Engineer: The target is Immunity protein 48 from Clostridium, and its site is a mostly helical surface. We start from a 64-residue minibinder.

Target sequence: MKKDEFTIYSSKMSNDLFKILEIKFEETSEEERQIMAAFVFGMMNAYALDEKVEPPKVHGTMIGILINVFKYSEKQACEFAQTLINSTNKEYHPTMYTIIHRGMQGFYDYKETKEKELYDNLTYIIDTIVGKQ

Starting binder: MKLTFEVLFEISDLLIEGEYKKALEFLEDFAIKSGKSESVINEIREMFKNGDYDFEKIMLVLVK

Modelled complex:
């Protein structure tokens, strides 16, 4: 069965974040991975708005990315995906809400090949949350 | 049987199209082949009986 275009592009965006940051997956902490995954979810939501992709497809794609790119177990992927979905409500998780919304801008930077802007956006939010210099 | 992109796409696509009978049949087959307990299968059946077709809720039950 062929993968659809939304899934292919979203998976590519996810993997490309590691390239843009010039880091390997193995070099990231669990907290950094969670921030990156939330950022990707924001990118996917912006992409889905542009392409008029239905929510179950966005969410199914996110679960697949959590398993295949972020190496979550199936149960962890489904649970974290639910947390991400709930976090589109600011009151549920204000920090994760912020990451998701930065990811939405990140999609447009990615789509337009603005790698410096994407790098700056993603590193800013990671540094802010992790508190590292 | 694993939650591949193909499986996730099939579930989401059937739900989007409103093909709820086909979606339930696919979920039952996947759950059996994945070795899920009868409790998991029955919970999904009850959700469909009650008209609860929420993708993320279904997935949370499926991975128990």
């Amino acid at each position: 069965m062929k993968k659809d275009e939304f899934t292919i592009y979203s998976s590519k965006m996810s993997n490309d974040l590691f390239k843009i940051l010039e880091i390997k997956f193995e070099e990231t902490s669990e907290e950094e991975r969670q921030i990156m995954a939330a950022f990707v979810f924001g990118m996917m939501n912006a992409y889905a708005l542009d392409e008029k992709v239905e929510p179950p497809k966005v969410h199914g794609t996110m679960i697949g990315i959590l398993i295949n790119v972020f190496k979550y177990s199936e149960k962890q992927a489904c649970e974290f995906a639910q947390t991400l979905i709930n976090s589109t409500n600011k009151e549920y998780h204000p920090t994760m809400y912020t990451i998701i919304h930065r990811g939405m801008q990140g999609f447009y930077d990615y789509k337009e090949t603005k790698e410096k802007e994407l790098y700056d956006n993603l590193t800013y939010i990671i540094d802010t949350i992790v508190g590292k210099q | 049987m694993k939650l591949t992109f193909e499986v996730l796409f099939e579930i989401s696509d059937l739900l989007i199209e409103g093909e709820y009978k086909k979606a339930l049949e696919f979920l039952e087959d996947f759950a059996i082949k994945s070795g899920k307990s009868e409790s998991v299968i029955n919970e999904i059946r009850e959700m469909f009986k009650n008209g609860d077709y929420d993708f993320e809720k279904i997935m949370l039950v499926l991975v128990k």

Analyst: Binder helix 1 lies against target residues including T7, P56 and G64, while helix 4 reaches from target P56 across to C78 and Q82. Every structure I describe, and every gain, loss or lack of effect, is a computational estimate rather than a measurement.

Engineer: Binder M1 sits in a loop with no steady target contact. Does M1->E reduce the predicted affinity?

Analyst: No, predicted affinity increases, and the change is carried forward. E1 makes no lasting contact either, so the interface doesn't explain the gain.

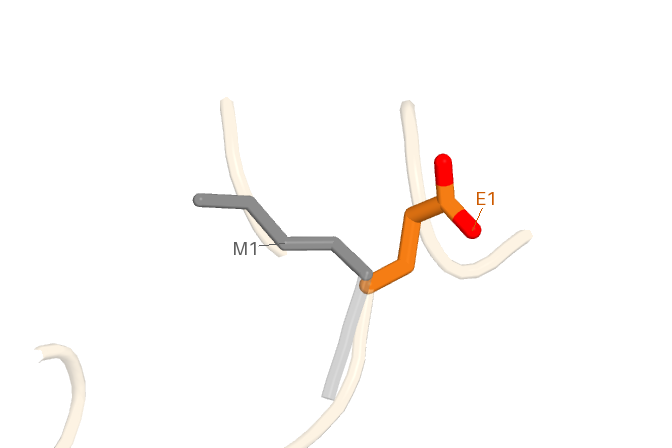
M1->E, with the old side chain gray and the new one orange; target residues, blue in close-ups, are too distant to appear here. Here and below, any dashes link polar atoms that lie close in one sampled model; a bond that most other predictions lack is treated as absent in the text.

Engineer: F55, in binder helix 4, rests against target P56, H59, G60 and I63. Is it true that F55->A would impair recognition?

Analyst: True, recognition is predicted to suffer greatly. A55 reaches only target P56, and binder E56 and M59 lose contacts too. The large ring probably helps seat the whole helix.

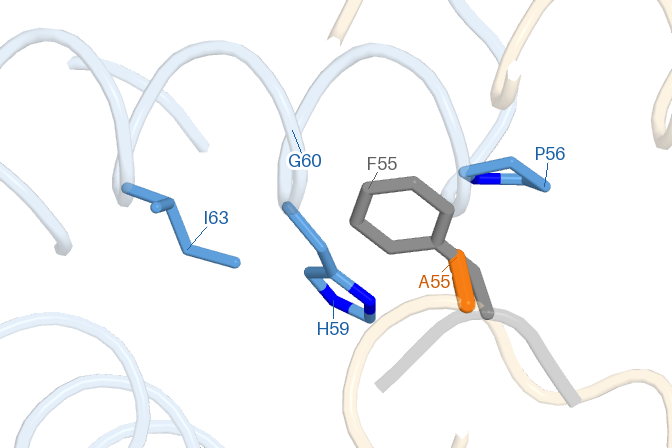
F55->A with target P56, H59, G60 and I63.

Engineer: M59, on the same helix, touches target I63 and C78. With M59->L, would you call the binder stronger or weaker?

Analyst: Weaker, by prediction. Leucine keeps target C78 but loses I63, while binder F55 also leaves I63 and E56 stops packing against target Q82. Methionine's longer, unbranched chain may fit better.

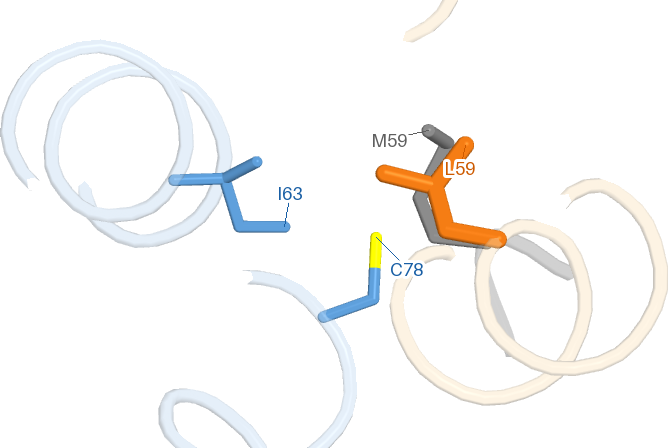
M59->L beside target I63 and C78.

Engineer: Binder loop residue L3 lies against target E74 and hydrogen-bonds to it through the backbone. Does L3->E push affinity up or down?

Analyst: Far down, in the prediction, and the variant cannot be placed reliably on the target. A negative charge beside target E74 is probably repelled.

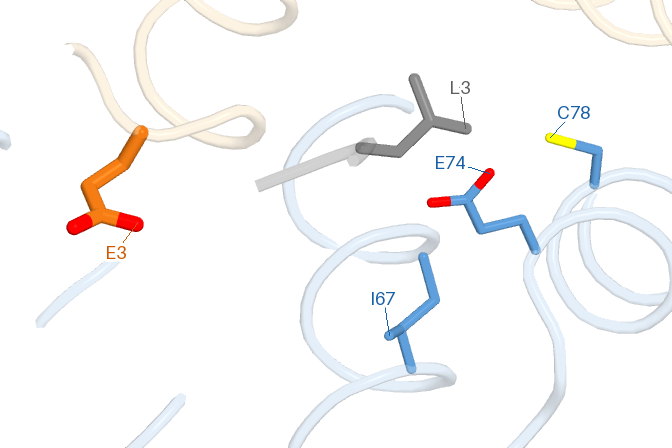
L3->E laid onto the earlier design's pose, with target I67, E74 and C78.

Engineer: S12, in binder helix 1, touches target P56. What does S12->A do to the strength of the complex?

Analyst: Nothing notable is predicted, so S12 stays. Alanine meets the same proline, suggesting that the hydroxyl contributes little.

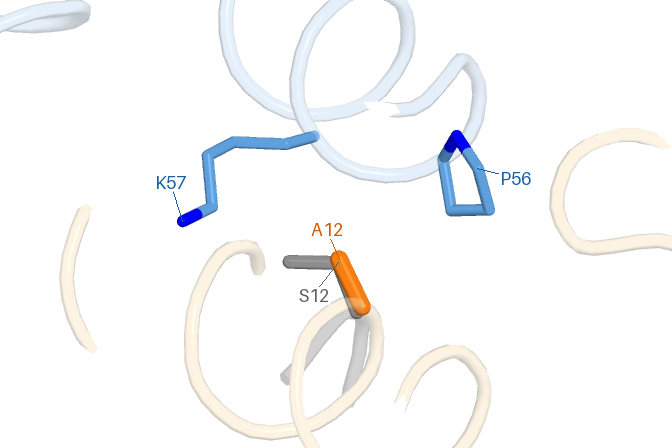
S12->A with target P56 and K57.

Engineer: E56, in binder helix 4, hydrogen-bonds to target H59 and leans on Q82 and I85. Briefly, what is the expected effect of E56->S?

Analyst: It is expected to enhance binding, and joins E1 in the best design so far. Serine trades those contacts for a hydrogen bond to target Q82. Binder F9 also gains target T61, while M59 loses target C78. A short polar side chain may suit the space beside Q82.

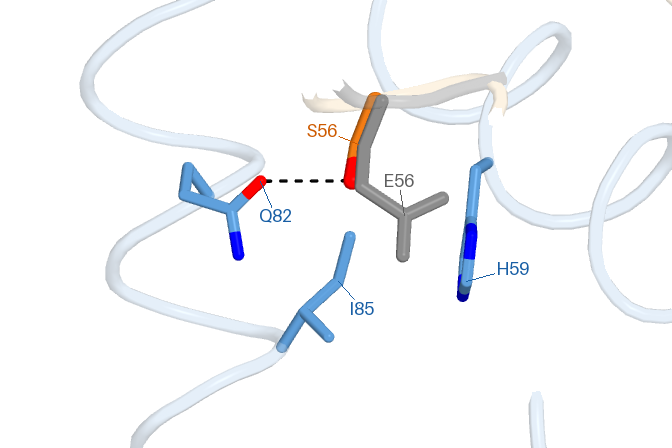
E56->S with target H59, Q82 and I85.

Engineer: In this new background, binder S12 still touches target P56. Does S12->A reduce affinity here?

Analyst: No, predicted affinity seems steady, and we keep serine. Alanine again preserves the proline contact, so either small residue appears adequate.

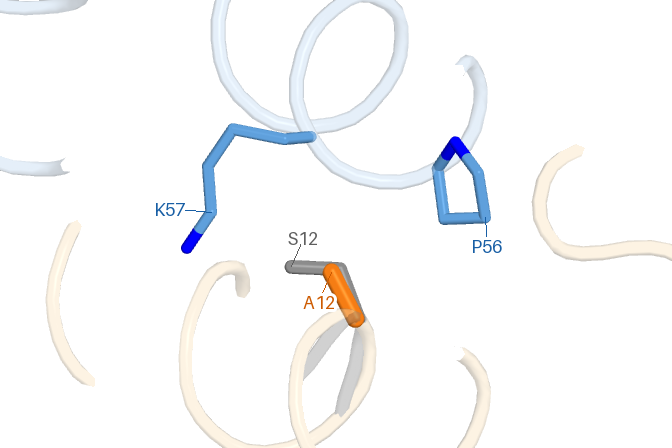
S12->A beside target P56 and K57.

Engineer: Binder S56 has that hydrogen bond to target Q82. True or false: S56->K would impair recognition.

Analyst: True, and the predicted loss is large. Lysine lies against target Q82 and I85 without the hydrogen bond. Binder F9 swaps target T61 for D4, and M59 regains target C78. That reverses shifts seen with serine, so a long side chain may alter how the binder sits.

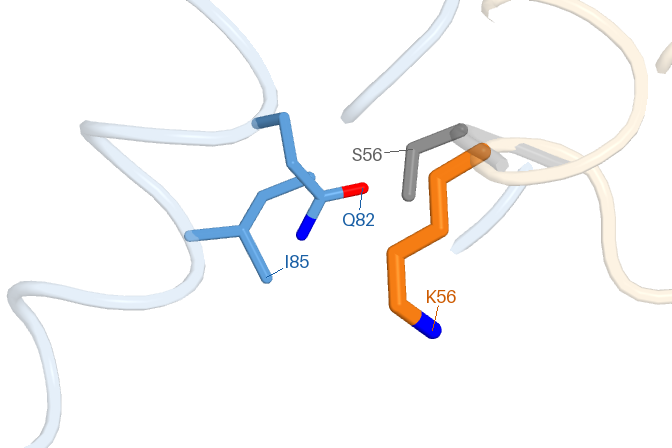
S56->K with target Q82 and I85.

Engineer: L8, in binder helix 1, contacts target I63. Would L8->M make a stronger or weaker binder?

Analyst: Much weaker, as modelled, with no dependable bound arrangement. Both residues are hydrophobic, so leucine's branched shape may matter, but there are no reliable new contacts to confirm that.

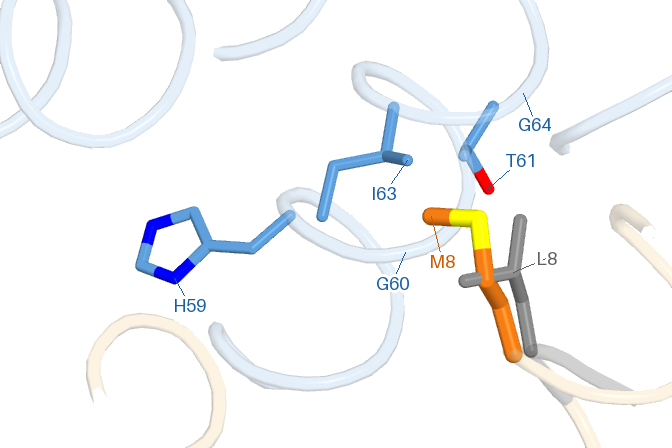
L8->M laid onto the earlier design's pose, with target H59, G60, T61, I63 and G64.

Engineer: D13, also in helix 1, forms a salt bridge with target K57. In your opinion, does D13->P move affinity up or down?

Analyst: Sharply down, by prediction, and the binder's placement becomes uncertain. Proline removes the charge and lacks the backbone hydrogen that a helix uses for bonding. Either could be responsible.

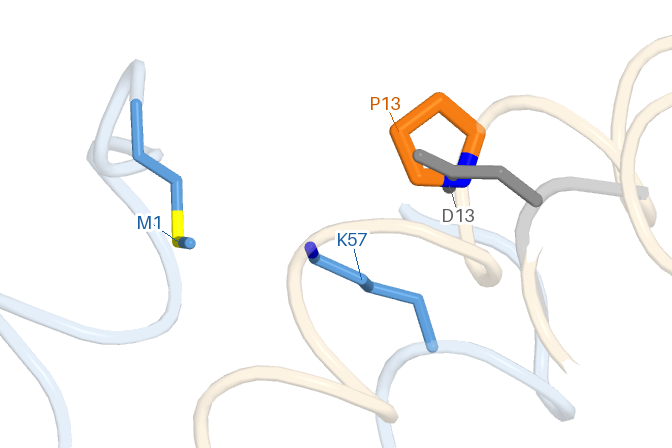
D13->P with target M1 and K57.

Engineer: F5, in binder helix 1, nestles among target T7, G64, I65 and N68. What does F5->S do to the complex?

Analyst: It is predicted to weaken it. Serine only grazes target N68, and binder F9 exchanges target K57 and T61 for D4. Serine is probably too small to cover the patch under the ring.

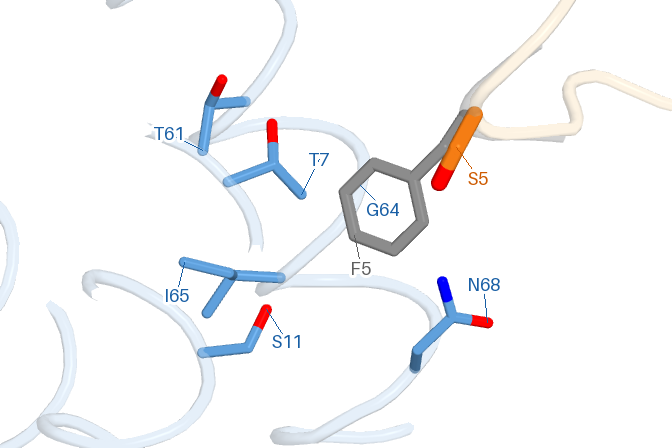
F5->S with target T7, S11, T61, G64, I65 and N68.

Engineer: L60, in binder helix 4, sits against target C78, E79 and Q82. In short, what should we expect from L60->S?

Analyst: It is expected to diminish binding greatly. Serine just brushes target C78 and Q82. Binder K57 gains a backbone hydrogen bond to target Q82, and M59 picks up C78, but these apparently cannot replace leucine's nonpolar bulk.

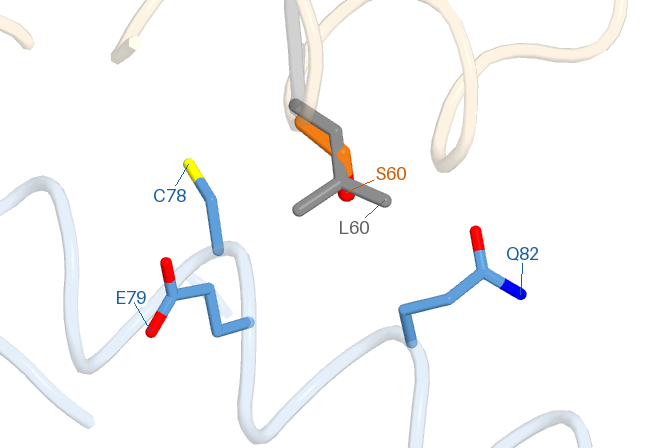
L60->S with target C78, E79 and Q82.

Engineer: Back to binder F5, against target T7, G64, I65 and N68. Does F5->T reduce affinity?

Analyst: Yes, computed affinity decreases. Threonine makes only glancing contact with target T7 and N68, and binder F9 loses target T61. Both small polar replacements fall short, suggesting that this patch needs a larger hydrophobic group.

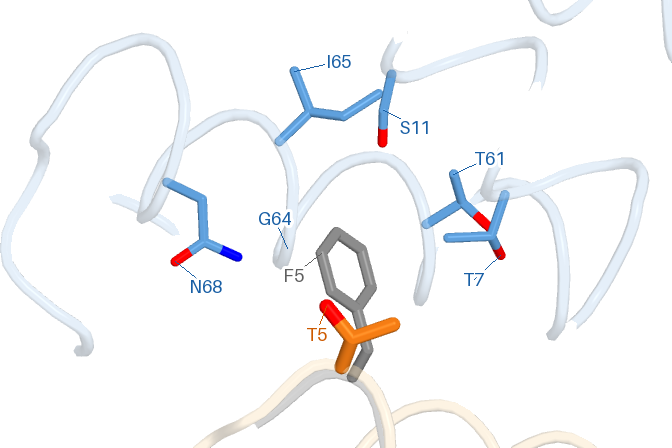
F5->T with target T7, S11, T61, G64, I65 and N68.

Engineer: F9, in binder helix 1, now touches target T7, K57 and T61. Suppose I say F9->N would impair recognition. True?

Analyst: Not true; recognition is predicted to improve, so N9 joins E1 and S56 in the best design so far. Asparagine hydrogen-bonds to target T7, and binder I16 gains contact with target K57. These polar surroundings may suit an amide better than a ring.

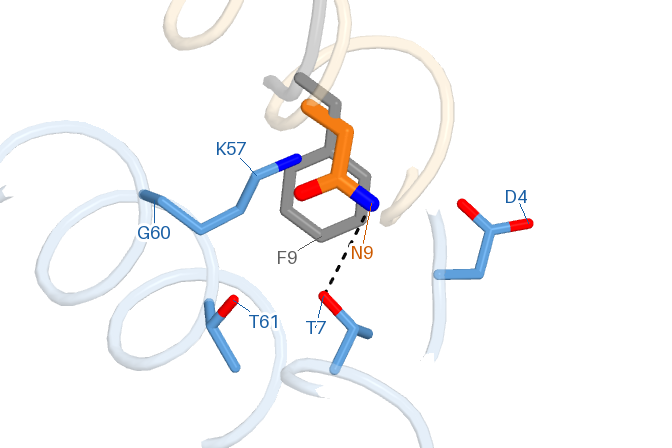
F9->N with target D4, T7, K57, G60 and T61.

Engineer: Binder L3 still has its packing and backbone hydrogen bond with target E74. Stronger or weaker with L3->Y?

Analyst: Far weaker, the prediction says. Yet tyrosine keeps both interactions and adds target I67 and C78, so the contacts don't account for the loss.

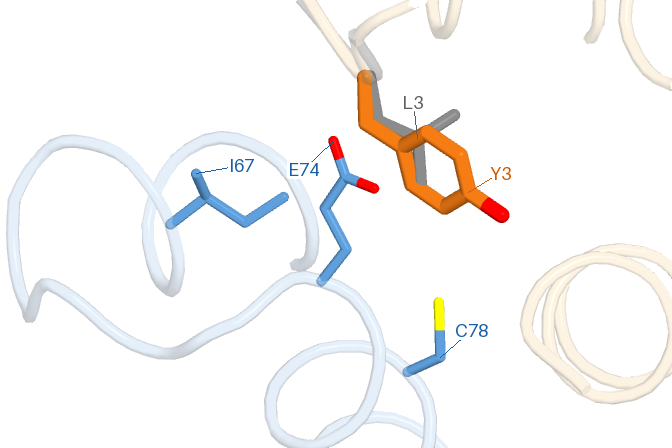
L3->Y with target I67, E74 and C78.

Engineer: Binder L60 covers target C78, E79 and Q82. Which way does L60->P push affinity?

Analyst: Down, as computed. Proline retains only target Q82, and binder S56 now bonds to that glutamine through the backbone instead. As with serine at position 60, lost packing is a likely cause, and proline may also distort helix 4.

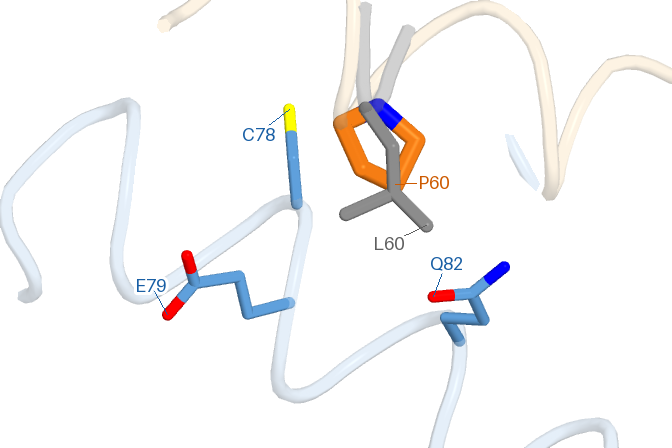
L60->P beside target C78, E79 and Q82.

Engineer: I16, in binder helix 1, contacts target E54, P56 and K57. How does I16->N affect the strength of the complex?

Analyst: It weakens the modelled complex. Asparagine holds on to target P56 alone. Isoleucine probably does better at covering both the proline and the carbon stretches of the charged side chains nearby.

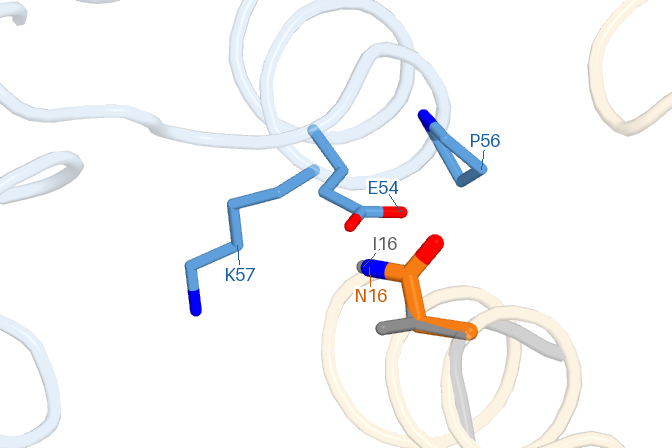
I16->N with target E54, P56 and K57.

Engineer: Binder S56 hydrogen-bonds to target Q82. For my report, what is the expected effect of S56->T?

Analyst: No appreciable effect on binding is expected, so serine stays. Threonine keeps the bond and adds contact with target H59 and I85. Given the glutamate and lysine results, a compact residue that bonds to Q82 seems more important than extra packing.

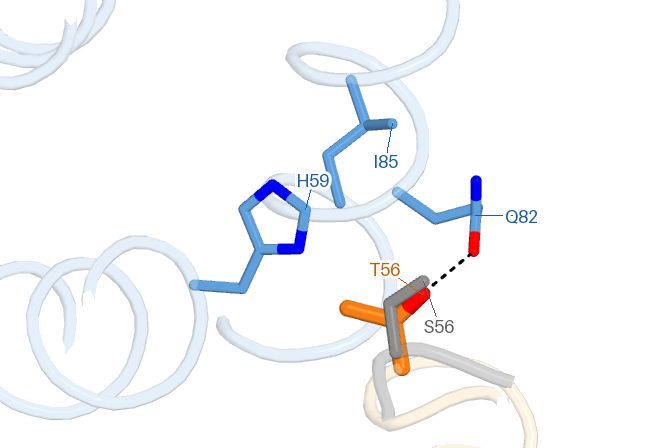
S56->T with target H59, Q82 and I85.

Engineer: Consider binder L3 again, lying against target E74 with its backbone hydrogen bond. Does L3->F reduce affinity?

Analyst: No, predicted affinity holds about level, and leucine is retained. Phenylalanine keeps the bond and touches target I67, E74 and C78, just as tyrosine does. That points to tyrosine's hydroxyl as the likely liability, perhaps because it is costly to bury.

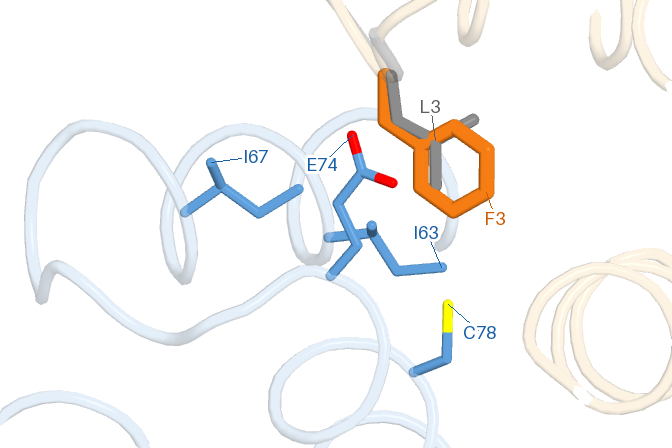
L3->F with target I67, E74 and C78.

Engineer: Which design comes out best overall?

Analyst: The one carrying M1->E, E56->S and F9->N. It is predicted to bind far better than the start, and its interface is modelled with confidence.

Final binder: EKLTFEVLNEISDLLIEGEYKKALEFLEDFAIKSGKSESVINEIREMFKNGDYDFSKIMLVLVK

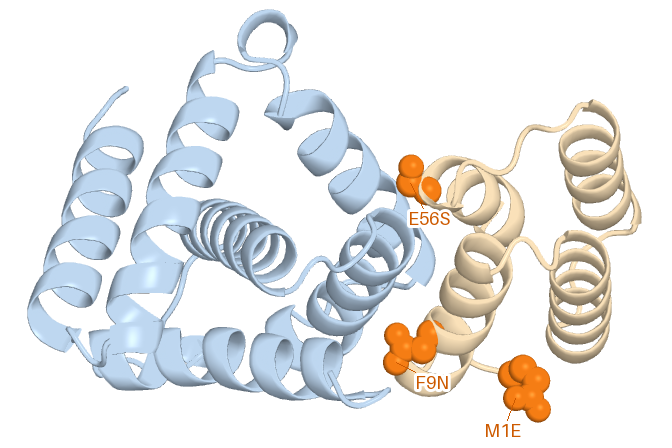
The final complex, with the target pale blue, the binder pale orange and the side chains that differ from the start as orange spheres.

Engineer: So what does this target want from a binder?

Analyst: The predictions favor hydrophobic side chains of particular shapes on both helices. On helix 1, F5 covers the patch around target G64 and I65, L8 meets target G60 and I63, and I16 lies over target P56. On helix 4, F55 sits against target P56, H59 and G60, M59 reaches target I63, and L60 covers target C78, E79 and Q82. Binder V63 also makes contact, but no variant tests it.

Around these, they favor well-matched polar groups: asparagine at binder position 9 for target T7, and serine or threonine at 56 for target Q82. Binder D13 pairs with target K57, though its only comparison is with proline. Position 3 accepts leucine or phenylalanine, position 12 accepts serine or alanine, and glutamate is preferred to methionine at position 1 for no visible reason.

They disfavor small replacements for binder F5, F55 or L60, asparagine at 16, lysine at 56, glutamate or tyrosine at 3, and proline at 13 or 60. Even exchanging leucine and methionine, at 8 or 59, lowers predicted affinity.